The target was desulfoferrodoxin from Erysipelotrichia, possibly just one domain of it, and the binder was a nanobody. The site lay mostly on loops and the ends of neighbouring strands, where acidic side chains, histidines and small hydrophobic patches sat close together.

Target sequence: MRFYKCDICGNFVAMVEDSGVNPFCCGQKMTEVVANTQEEVATEKHIPVIEVKDNKAIITVGDVLHPMIKVHWIEWILLVTTEGNKRKVLSPNDAPVAEFALLPNEKVLSAYAYCNLHGLWKRDNN

Starting nanobody: QVQLVESGGGLVQPGRSLRLSCAASGYISSSWPMAWYRQAPGKQRELVASILSSGYKEYADSVKGRFTISRDNGKNTVYLQMNSLKPEDTAVYYCNVNAQIYWGQGTQVTVSS

Nothing here was measured: the structures were predicted, and every call on binding was computed from their interfaces. Residues are numbered sequentially along each chain, with no antibody numbering scheme.

In the starting model, CDR1 lay against the target's Asp7 and Ile8 and also touched Leu117. CDR2 covered the target's Val71, His72, Leu117 and His118, while CDR3 reached from His118 across to Asp7, Thr31, Val33 and Asn36. Each variant was compared with the parent, meaning the best design up to that point.

S50D, in CDR2, was predicted to be beneficial. The binder's Ser50 had rested on the target's Leu117 and hydrogen-bonded to His118. Asp50 kept that bond and packed against His118 instead, and a carboxylate is plausibly a better acceptor for histidine than a hydroxyl is. The framework also engaged differently: binder Arg45 formed a salt bridge with target Glu40, and Arg45 and Leu47 made backbone hydrogen bonds with target Val41. Binder Tyr56 lost touch with His72 and Leu117. This variant became the parent.

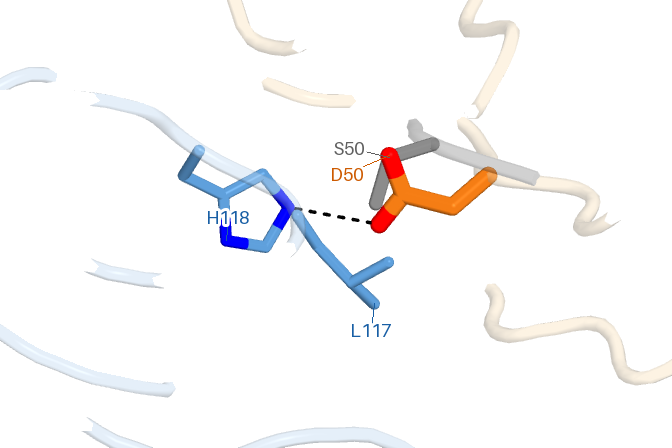
S50D beside the target's Leu117 and His118, with the old side chain in gray, the new one in orange and target residues in blue. Only one of the repeated predictions is pictured each time, with dashes for its possible hydrogen bonds; some don't hold up in repeat predictions, and the text doesn't count them.

With L52Y and E58D, both in CDR2, predicted binding was much weaker. In the parent, Leu52 sat on the target's hydrophobic Val71 and Leu117, and Glu58 hydrogen-bonded to target His72. The variant could not be placed with confidence, so there were no new contacts to read. A bulkier ring at 52 or a shorter reach at 58 could have been responsible.

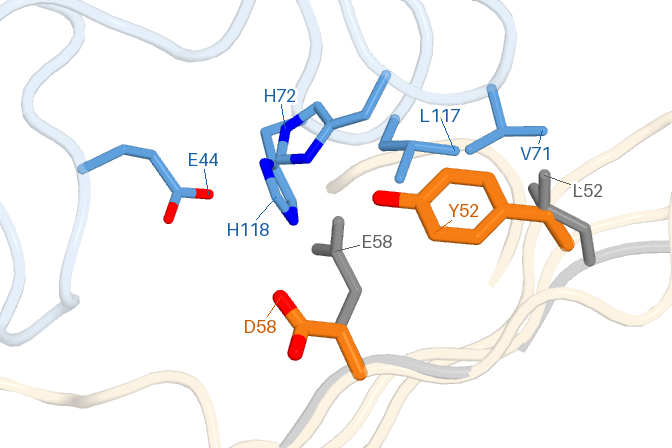
L52Y and E58D overlaid on the parent's pose, near target Glu44, Val71, His72 and Leu117.

The CDR3 pair I101Q and Y102H made the modelled interaction stronger. Ile101 had only grazed the target's Thr31 and Val33, whereas Gln101 packed against Val33. His102 kept the tyrosine's hydrogen bond to target Asp7 and its packing on Thr31, though it gave up the hydrogen bond to Thr31. Polar side chains may have suited this partly polar edge, but neither mutation could be credited separately. Both were carried forward.

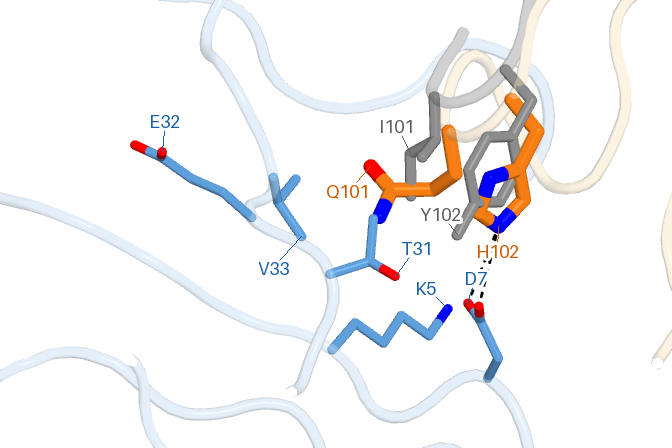
I101Q and Y102H with the target's Asp7, Thr31 and Val33.

Y56W in CDR2 with Q100N in CDR3 was predicted to be neutral. Trp56 kept the contact with target Val71 and added Leu117. The shorter Asn100 still hydrogen-bonded to the backbone of target His118 but lost the glutamine's bonds to Asn36 and Glu40. In the framework, Gln44 rearranged its contacts, and Arg45 lost its salt bridge and backbone bond. Gains and losses may have cancelled, and the parent stayed.

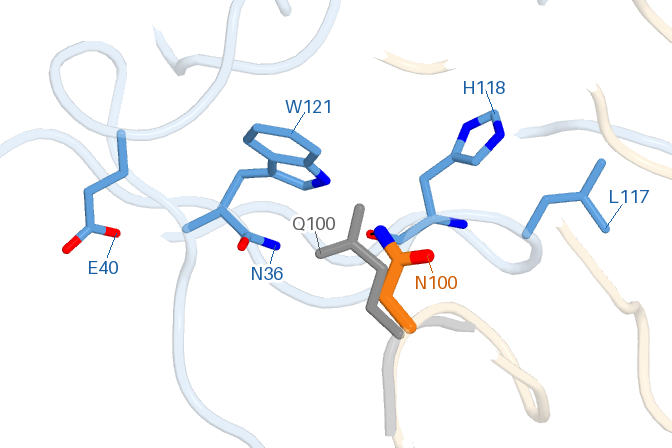
Q100N near the target's Asn36, Glu40 and His118.

Combining Y27D in CDR1 with Y56V in CDR2 gave a variant that was far less likely to bind, by the model. Tyr27 had lain against the target's Asp7 and Ile8, and Tyr56 against Val71. No reliable pose emerged. An aspartate near Asp7 could have been repelled, and valine may have been too short to reach Val71, but the two effects could not be separated.

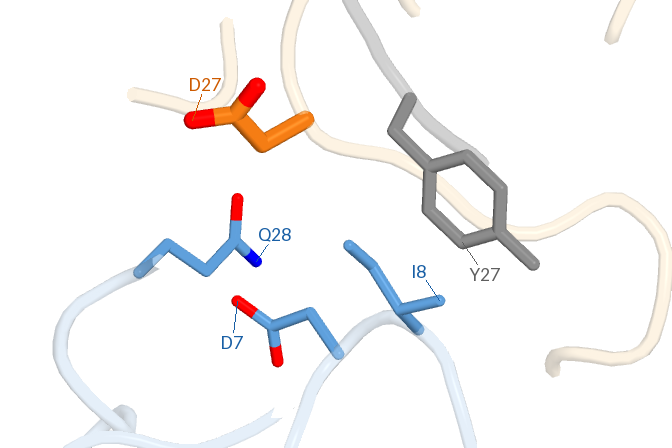
Y27D near the target's Asp7, Ile8 and Gln28.

N98Q, in CDR3, was predicted to be strongly deleterious. Asn98 had made only glancing contact with the target's Lys5 and Asp7, and the glutamine variant had no dependable binding mode. Such light contacts did not explain the loss. The extra methylene may have crowded the interface or disturbed the shape of the loop.

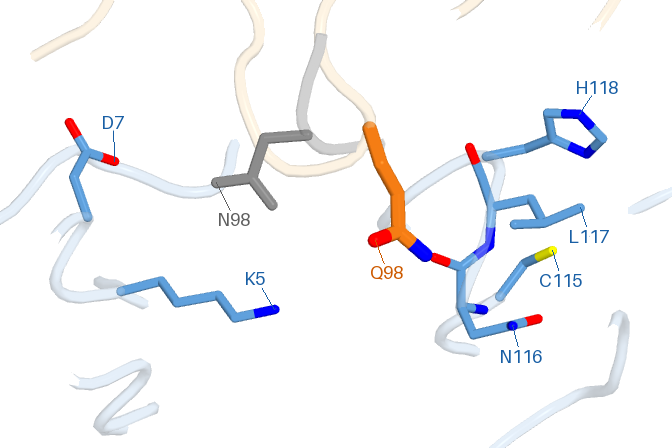
N98Q overlaid on the parent's pose, near target Lys5, Asp7 and Asn116.

P33Y in CDR1 with L52K in CDR2 made the modelled interaction much weaker. Pro33 and Leu52 had both packed on the target's Leu117, with Leu52 also covering Val71. The model found no convincing placement for the variant. Either a large ring or a charged amine could have spoiled the close nonpolar fit around Leu117.

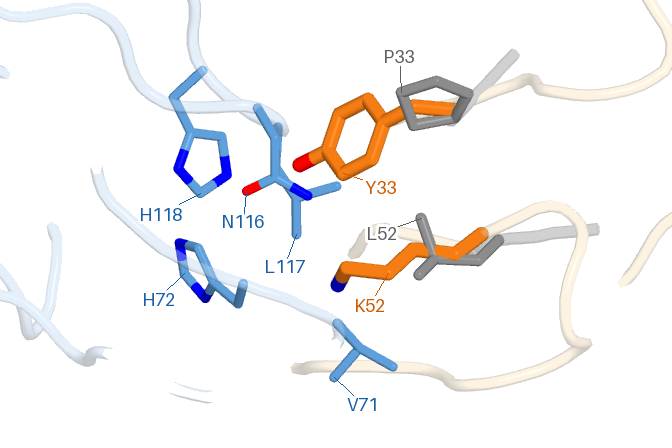
P33Y and L52K overlaid on the parent's pose, around target Val71 and Leu117.

The variant with W32T in CDR1 and E58K in CDR2 was expected to be a much weaker binder, and its pose was uncertain. Trp32 had rested against the target's Asp7, and threonine offered much less surface. Glu58 lay close to the target's Glu44, so lysine might have relieved a repulsion, but it could not accept a hydrogen bond from target His72. Either mutation could have caused the drop.

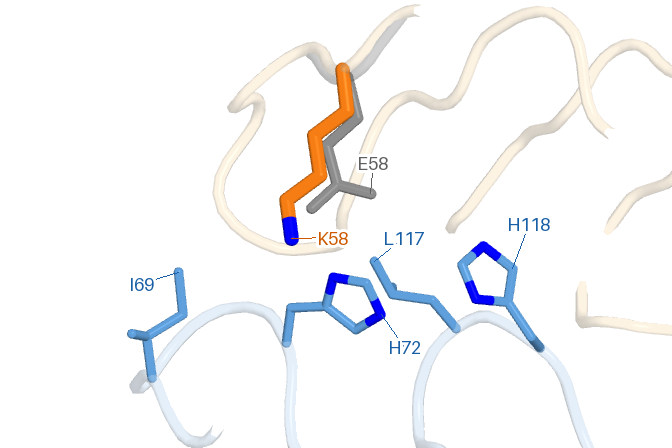
E58K overlaid on the parent's pose, near target Ile69, His72 and Leu117.

For A99D, in CDR3, predicted binding was far weaker. The methyl group of Ala99 had been tucked against the target's Leu117 and His118. The variant gave no trustworthy pose, but the likely problem was forcing a larger, charged group into a snug space. Being near His118 was evidently not enough to make a position suit aspartate.

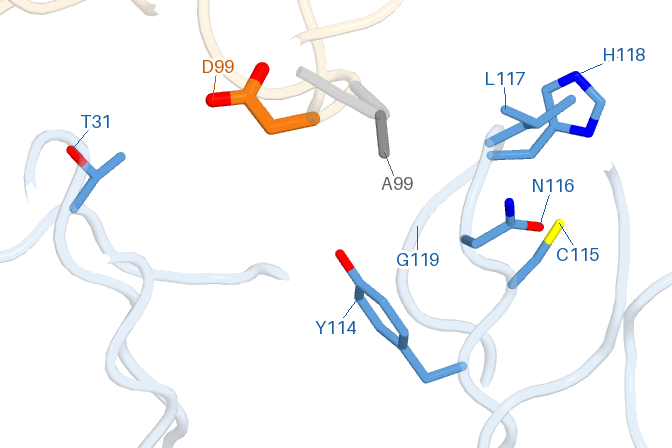
A99D overlaid on the parent's pose, beside target Asn116, Leu117 and His118.

E58M alone was predicted to be highly deleterious, and the complex could no longer be modelled confidently. Methionine was similar in length to glutamate and removed the like-charge pairing with target Glu44, but it lacked the carboxylate that had bonded to target His72. That bond appeared to be worth more than the repulsion cost.

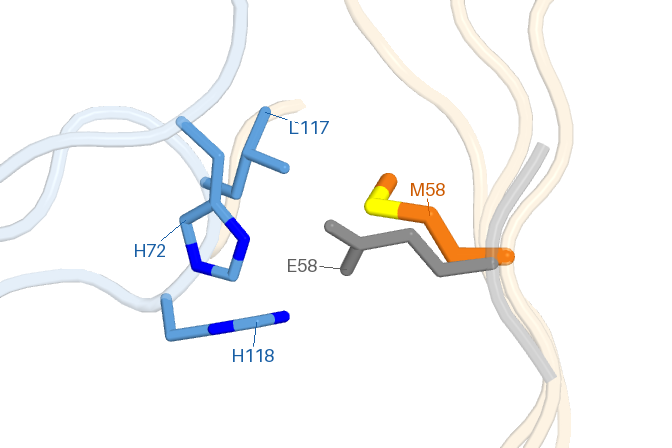
E58M overlaid on the parent's pose, near target His72, Leu117 and His118.

With Y56I and E58H together in CDR2, the nanobody was much less likely to bind, by the model. The parent's Tyr56 and Glu58 had contacted the target's adjacent Val71 and His72, and the variant had no well-defined pose. Histidine could hydrogen-bond in principle, but it had neither the reach nor the charge of glutamate. Losing the ring at 56 may also have contributed.

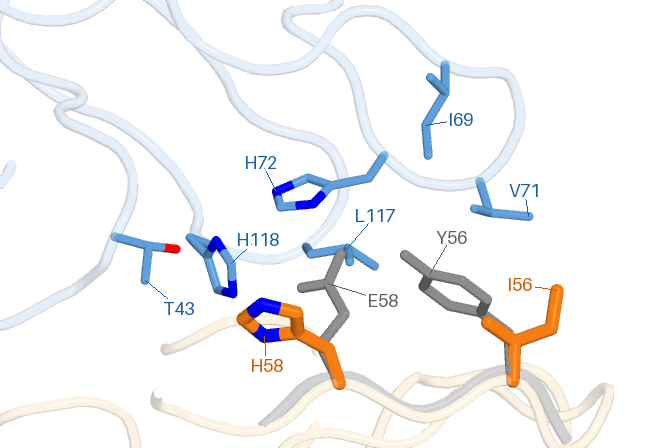
Y56I and E58H overlaid on the parent's pose, near target Ile69, Val71 and His72.

Y27R in CDR1 with Q100N in CDR3 made predicted binding stronger. Where Tyr27 had packed on the target's Asp7 and Ile8, Arg27 hydrogen-bonded to the backbone of target Cys26 and to Gln28, and packed against Gln28 as well. The binder's Ile28 and Ser29 took over the vacated surface, with Ser29 making a backbone hydrogen bond to Asp7. Asn100 kept only its bond to the His118 backbone. The new contacts clustered in CDR1, which suggested that the long, hydrogen-bond-donating arginine helped, although it was not tested alone. This variant became the parent.

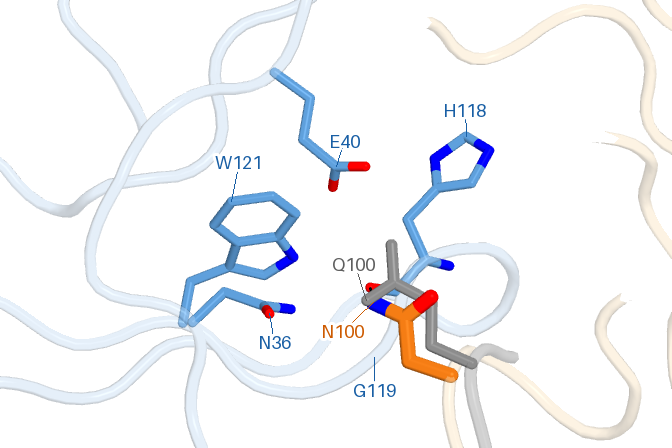
Q100N with the target's Asn36, Glu40, His118 and Gly119.

S29W in CDR1 with Y56I in CDR2 was expected to give a far weaker binder. Trp29 kept the backbone bond to target Asp7 and moved from Ile8 onto Cys9 and Gly10, while Ile56 still touched Val71. However, binder Arg27 lost its hydrogen bonds and packing with target Gln28 and settled on Ile8. The bulky indole may have displaced CDR1, though Y56I could have shared the blame.

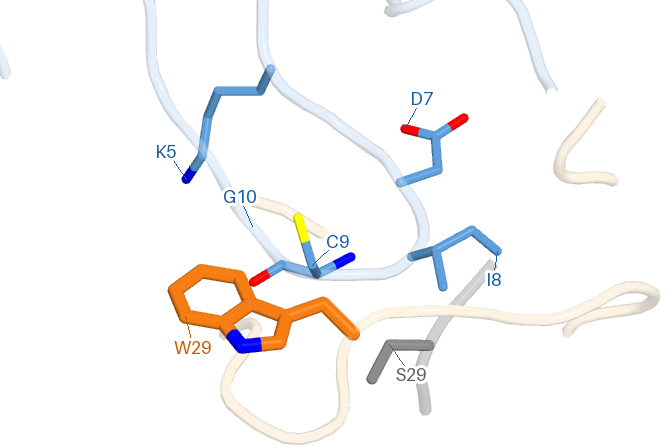
S29W against the target's Asp7, Ile8, Cys9 and Gly10.

Y56W by itself left predicted binding about unchanged. Tryptophan again added target Leu117 to the Val71 contact, while binder Glu58 stopped packing against His72. The position seemed to accept either aromatic ring without gaining from the larger one, and Tyr56 was retained.

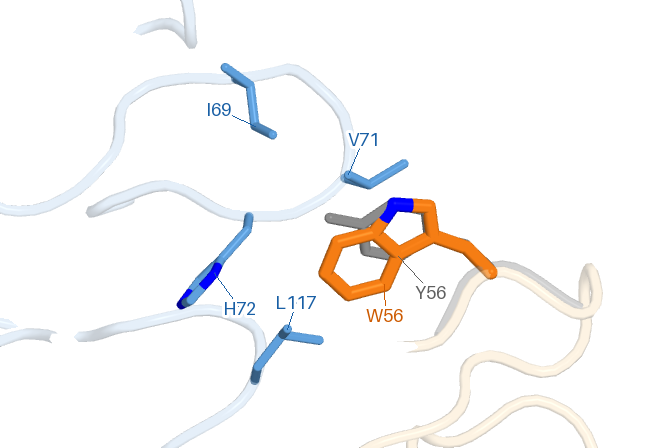
Y56W near the target's Val71, His72 and Leu117.

With L52Y as the only mutation, the modelled interaction got much weaker. Leu52 had spanned the target's Val71 and Leu117, whereas Tyr52 touched only Leu117. A new hydrogen bond from binder Gln101 to the backbone of target Thr31 did not compensate. The branched aliphatic side chain probably fitted between the two hydrophobic residues better than a flat ring did. This mutation could therefore have been enough to explain the earlier result with E58D.

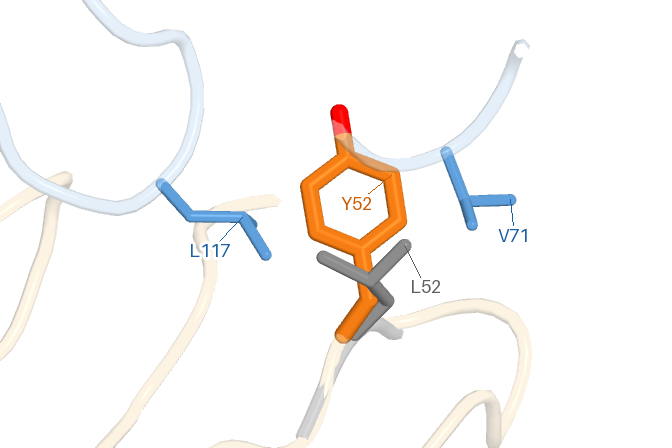
L52Y beside the target's Val71 and Leu117.

D50E, in CDR2, was predicted to be severely deleterious. Asp50 had both hydrogen-bonded to and packed against the target's His118, and the glutamate variant could not be docked reliably. Since the charge was unchanged, length was the likely issue. Serine and aspartate were both short enough to meet the histidine, while glutamate may have overshot it.

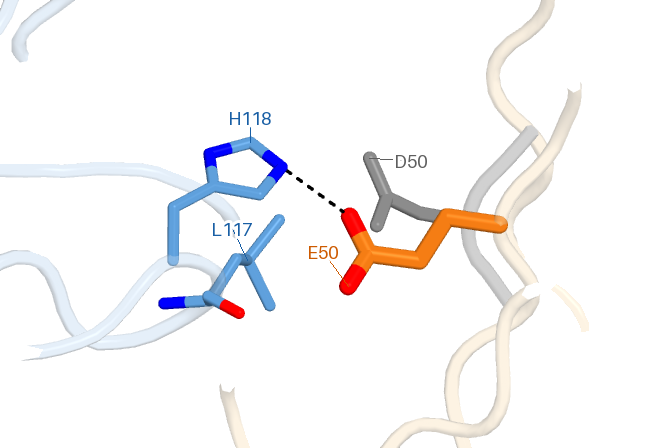
D50E beside the target's Leu117 and His118.

A99Y, in CDR3, made binding far less likely, by the model, and left no credible pose. Tyrosine put a large ring where alanine had fitted against the target's Leu117 and His118. Taken with A99D, this suggested a shortage of room, since a charged and an aromatic replacement both fared badly.

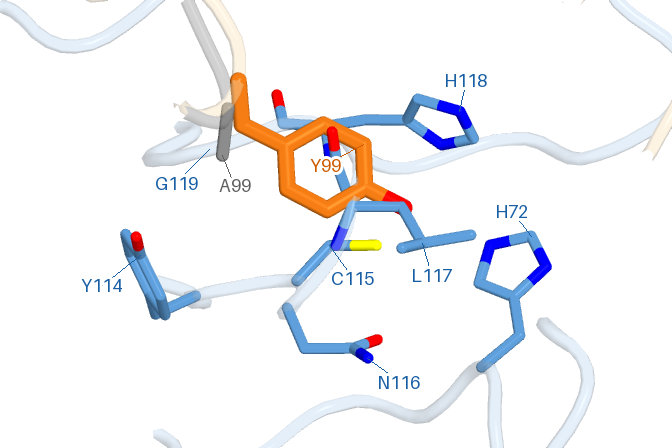
A99Y overlaid on the parent's pose, among target Tyr114, Leu117, His118 and Gly119.

Predicted binding was much weaker with R27D in CDR1 and N100G in CDR3, and the placement was again unreliable. Aspartate could not donate the side-chain hydrogen bonds that Arg27 had offered around the target's Cys26 and Gln28. Glycine removed the amide that had bonded to the His118 backbone, and it may have loosened CDR3. Both variants containing Asp27 did poorly, but each had a second mutation.

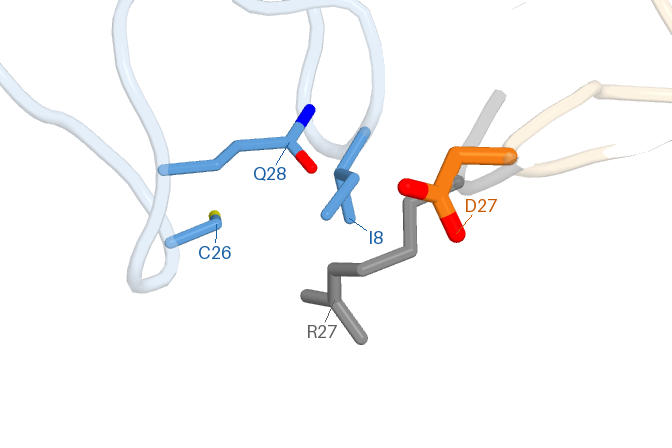
R27D near the target's Ile8, Cys26 and Gln28.

E58R, in CDR2, was expected to make a much weaker binder. Arginine might have paired with the target's Glu44, yet the model produced no confident complex. Like lysine, it could not stand in for glutamate as a hydrogen-bond acceptor for target His72, which again looked like the more important partner.

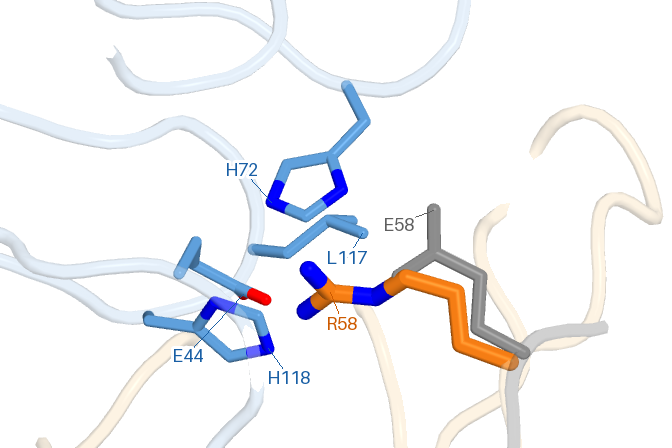
E58R overlaid on the parent's pose, near target Glu44 and His72.

The best design overall carried Y27R, S50D, Q100N, I101Q and Y102H. Its predicted binding was much stronger than that of the starting nanobody, although confidence in the modelled interface was only moderate.

Final nanobody: QVQLVESGGGLVQPGRSLRLSCAASGRISSSWPMAWYRQAPGKQRELVADILSSGYKEYADSVKGRFTISRDNGKNTVYLQMNSLKPEDTAVYYCNVNANQHWGQGTQVTVSS

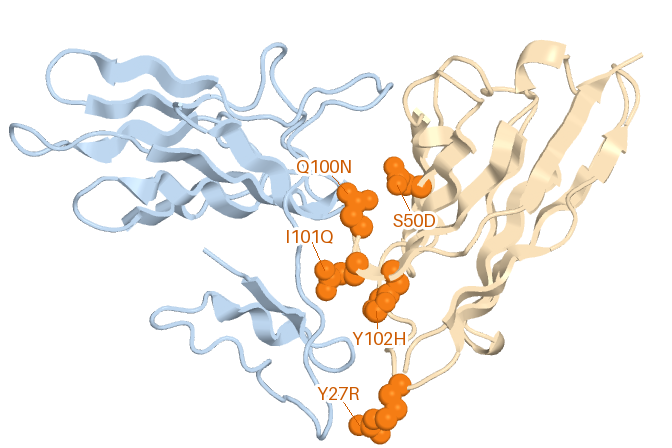
The final complex, with the target in pale blue, the binder in pale orange and the side chains that differ from the start as orange spheres.

Against this target, the predictions favored a close fit around Leu117 and His118, with acidic partners for His118 and His72. On the binder, that meant a short aspartate at 50, glutamate at 58 despite the nearby target Glu44, leucine at 52 spanning Val71 and Leu117, and a small alanine at 99. Position 56 accepted tyrosine or tryptophan over Val71. The framework contributed through Arg45 and Leu47 along the target's Glu40 and Val41.

Toward the edges, the predictions favored hydrogen-bonding side chains, though these mutations were only tested in pairs: Arg27 toward the target's Cys26 and Gln28, Asn100 toward the His118 backbone, Gln101 against Val33, and His102 toward Asp7. The best design also kept Ser29, Trp32 and Asn98 along the target's Lys5 to Gly10 stretch, and Pro33 on Leu117. The clearest things to avoid, by the model, were lengthening the side chains at 50 or 98, enlarging the one at 99, putting tyrosine at 52, and giving up the glutamate at 58.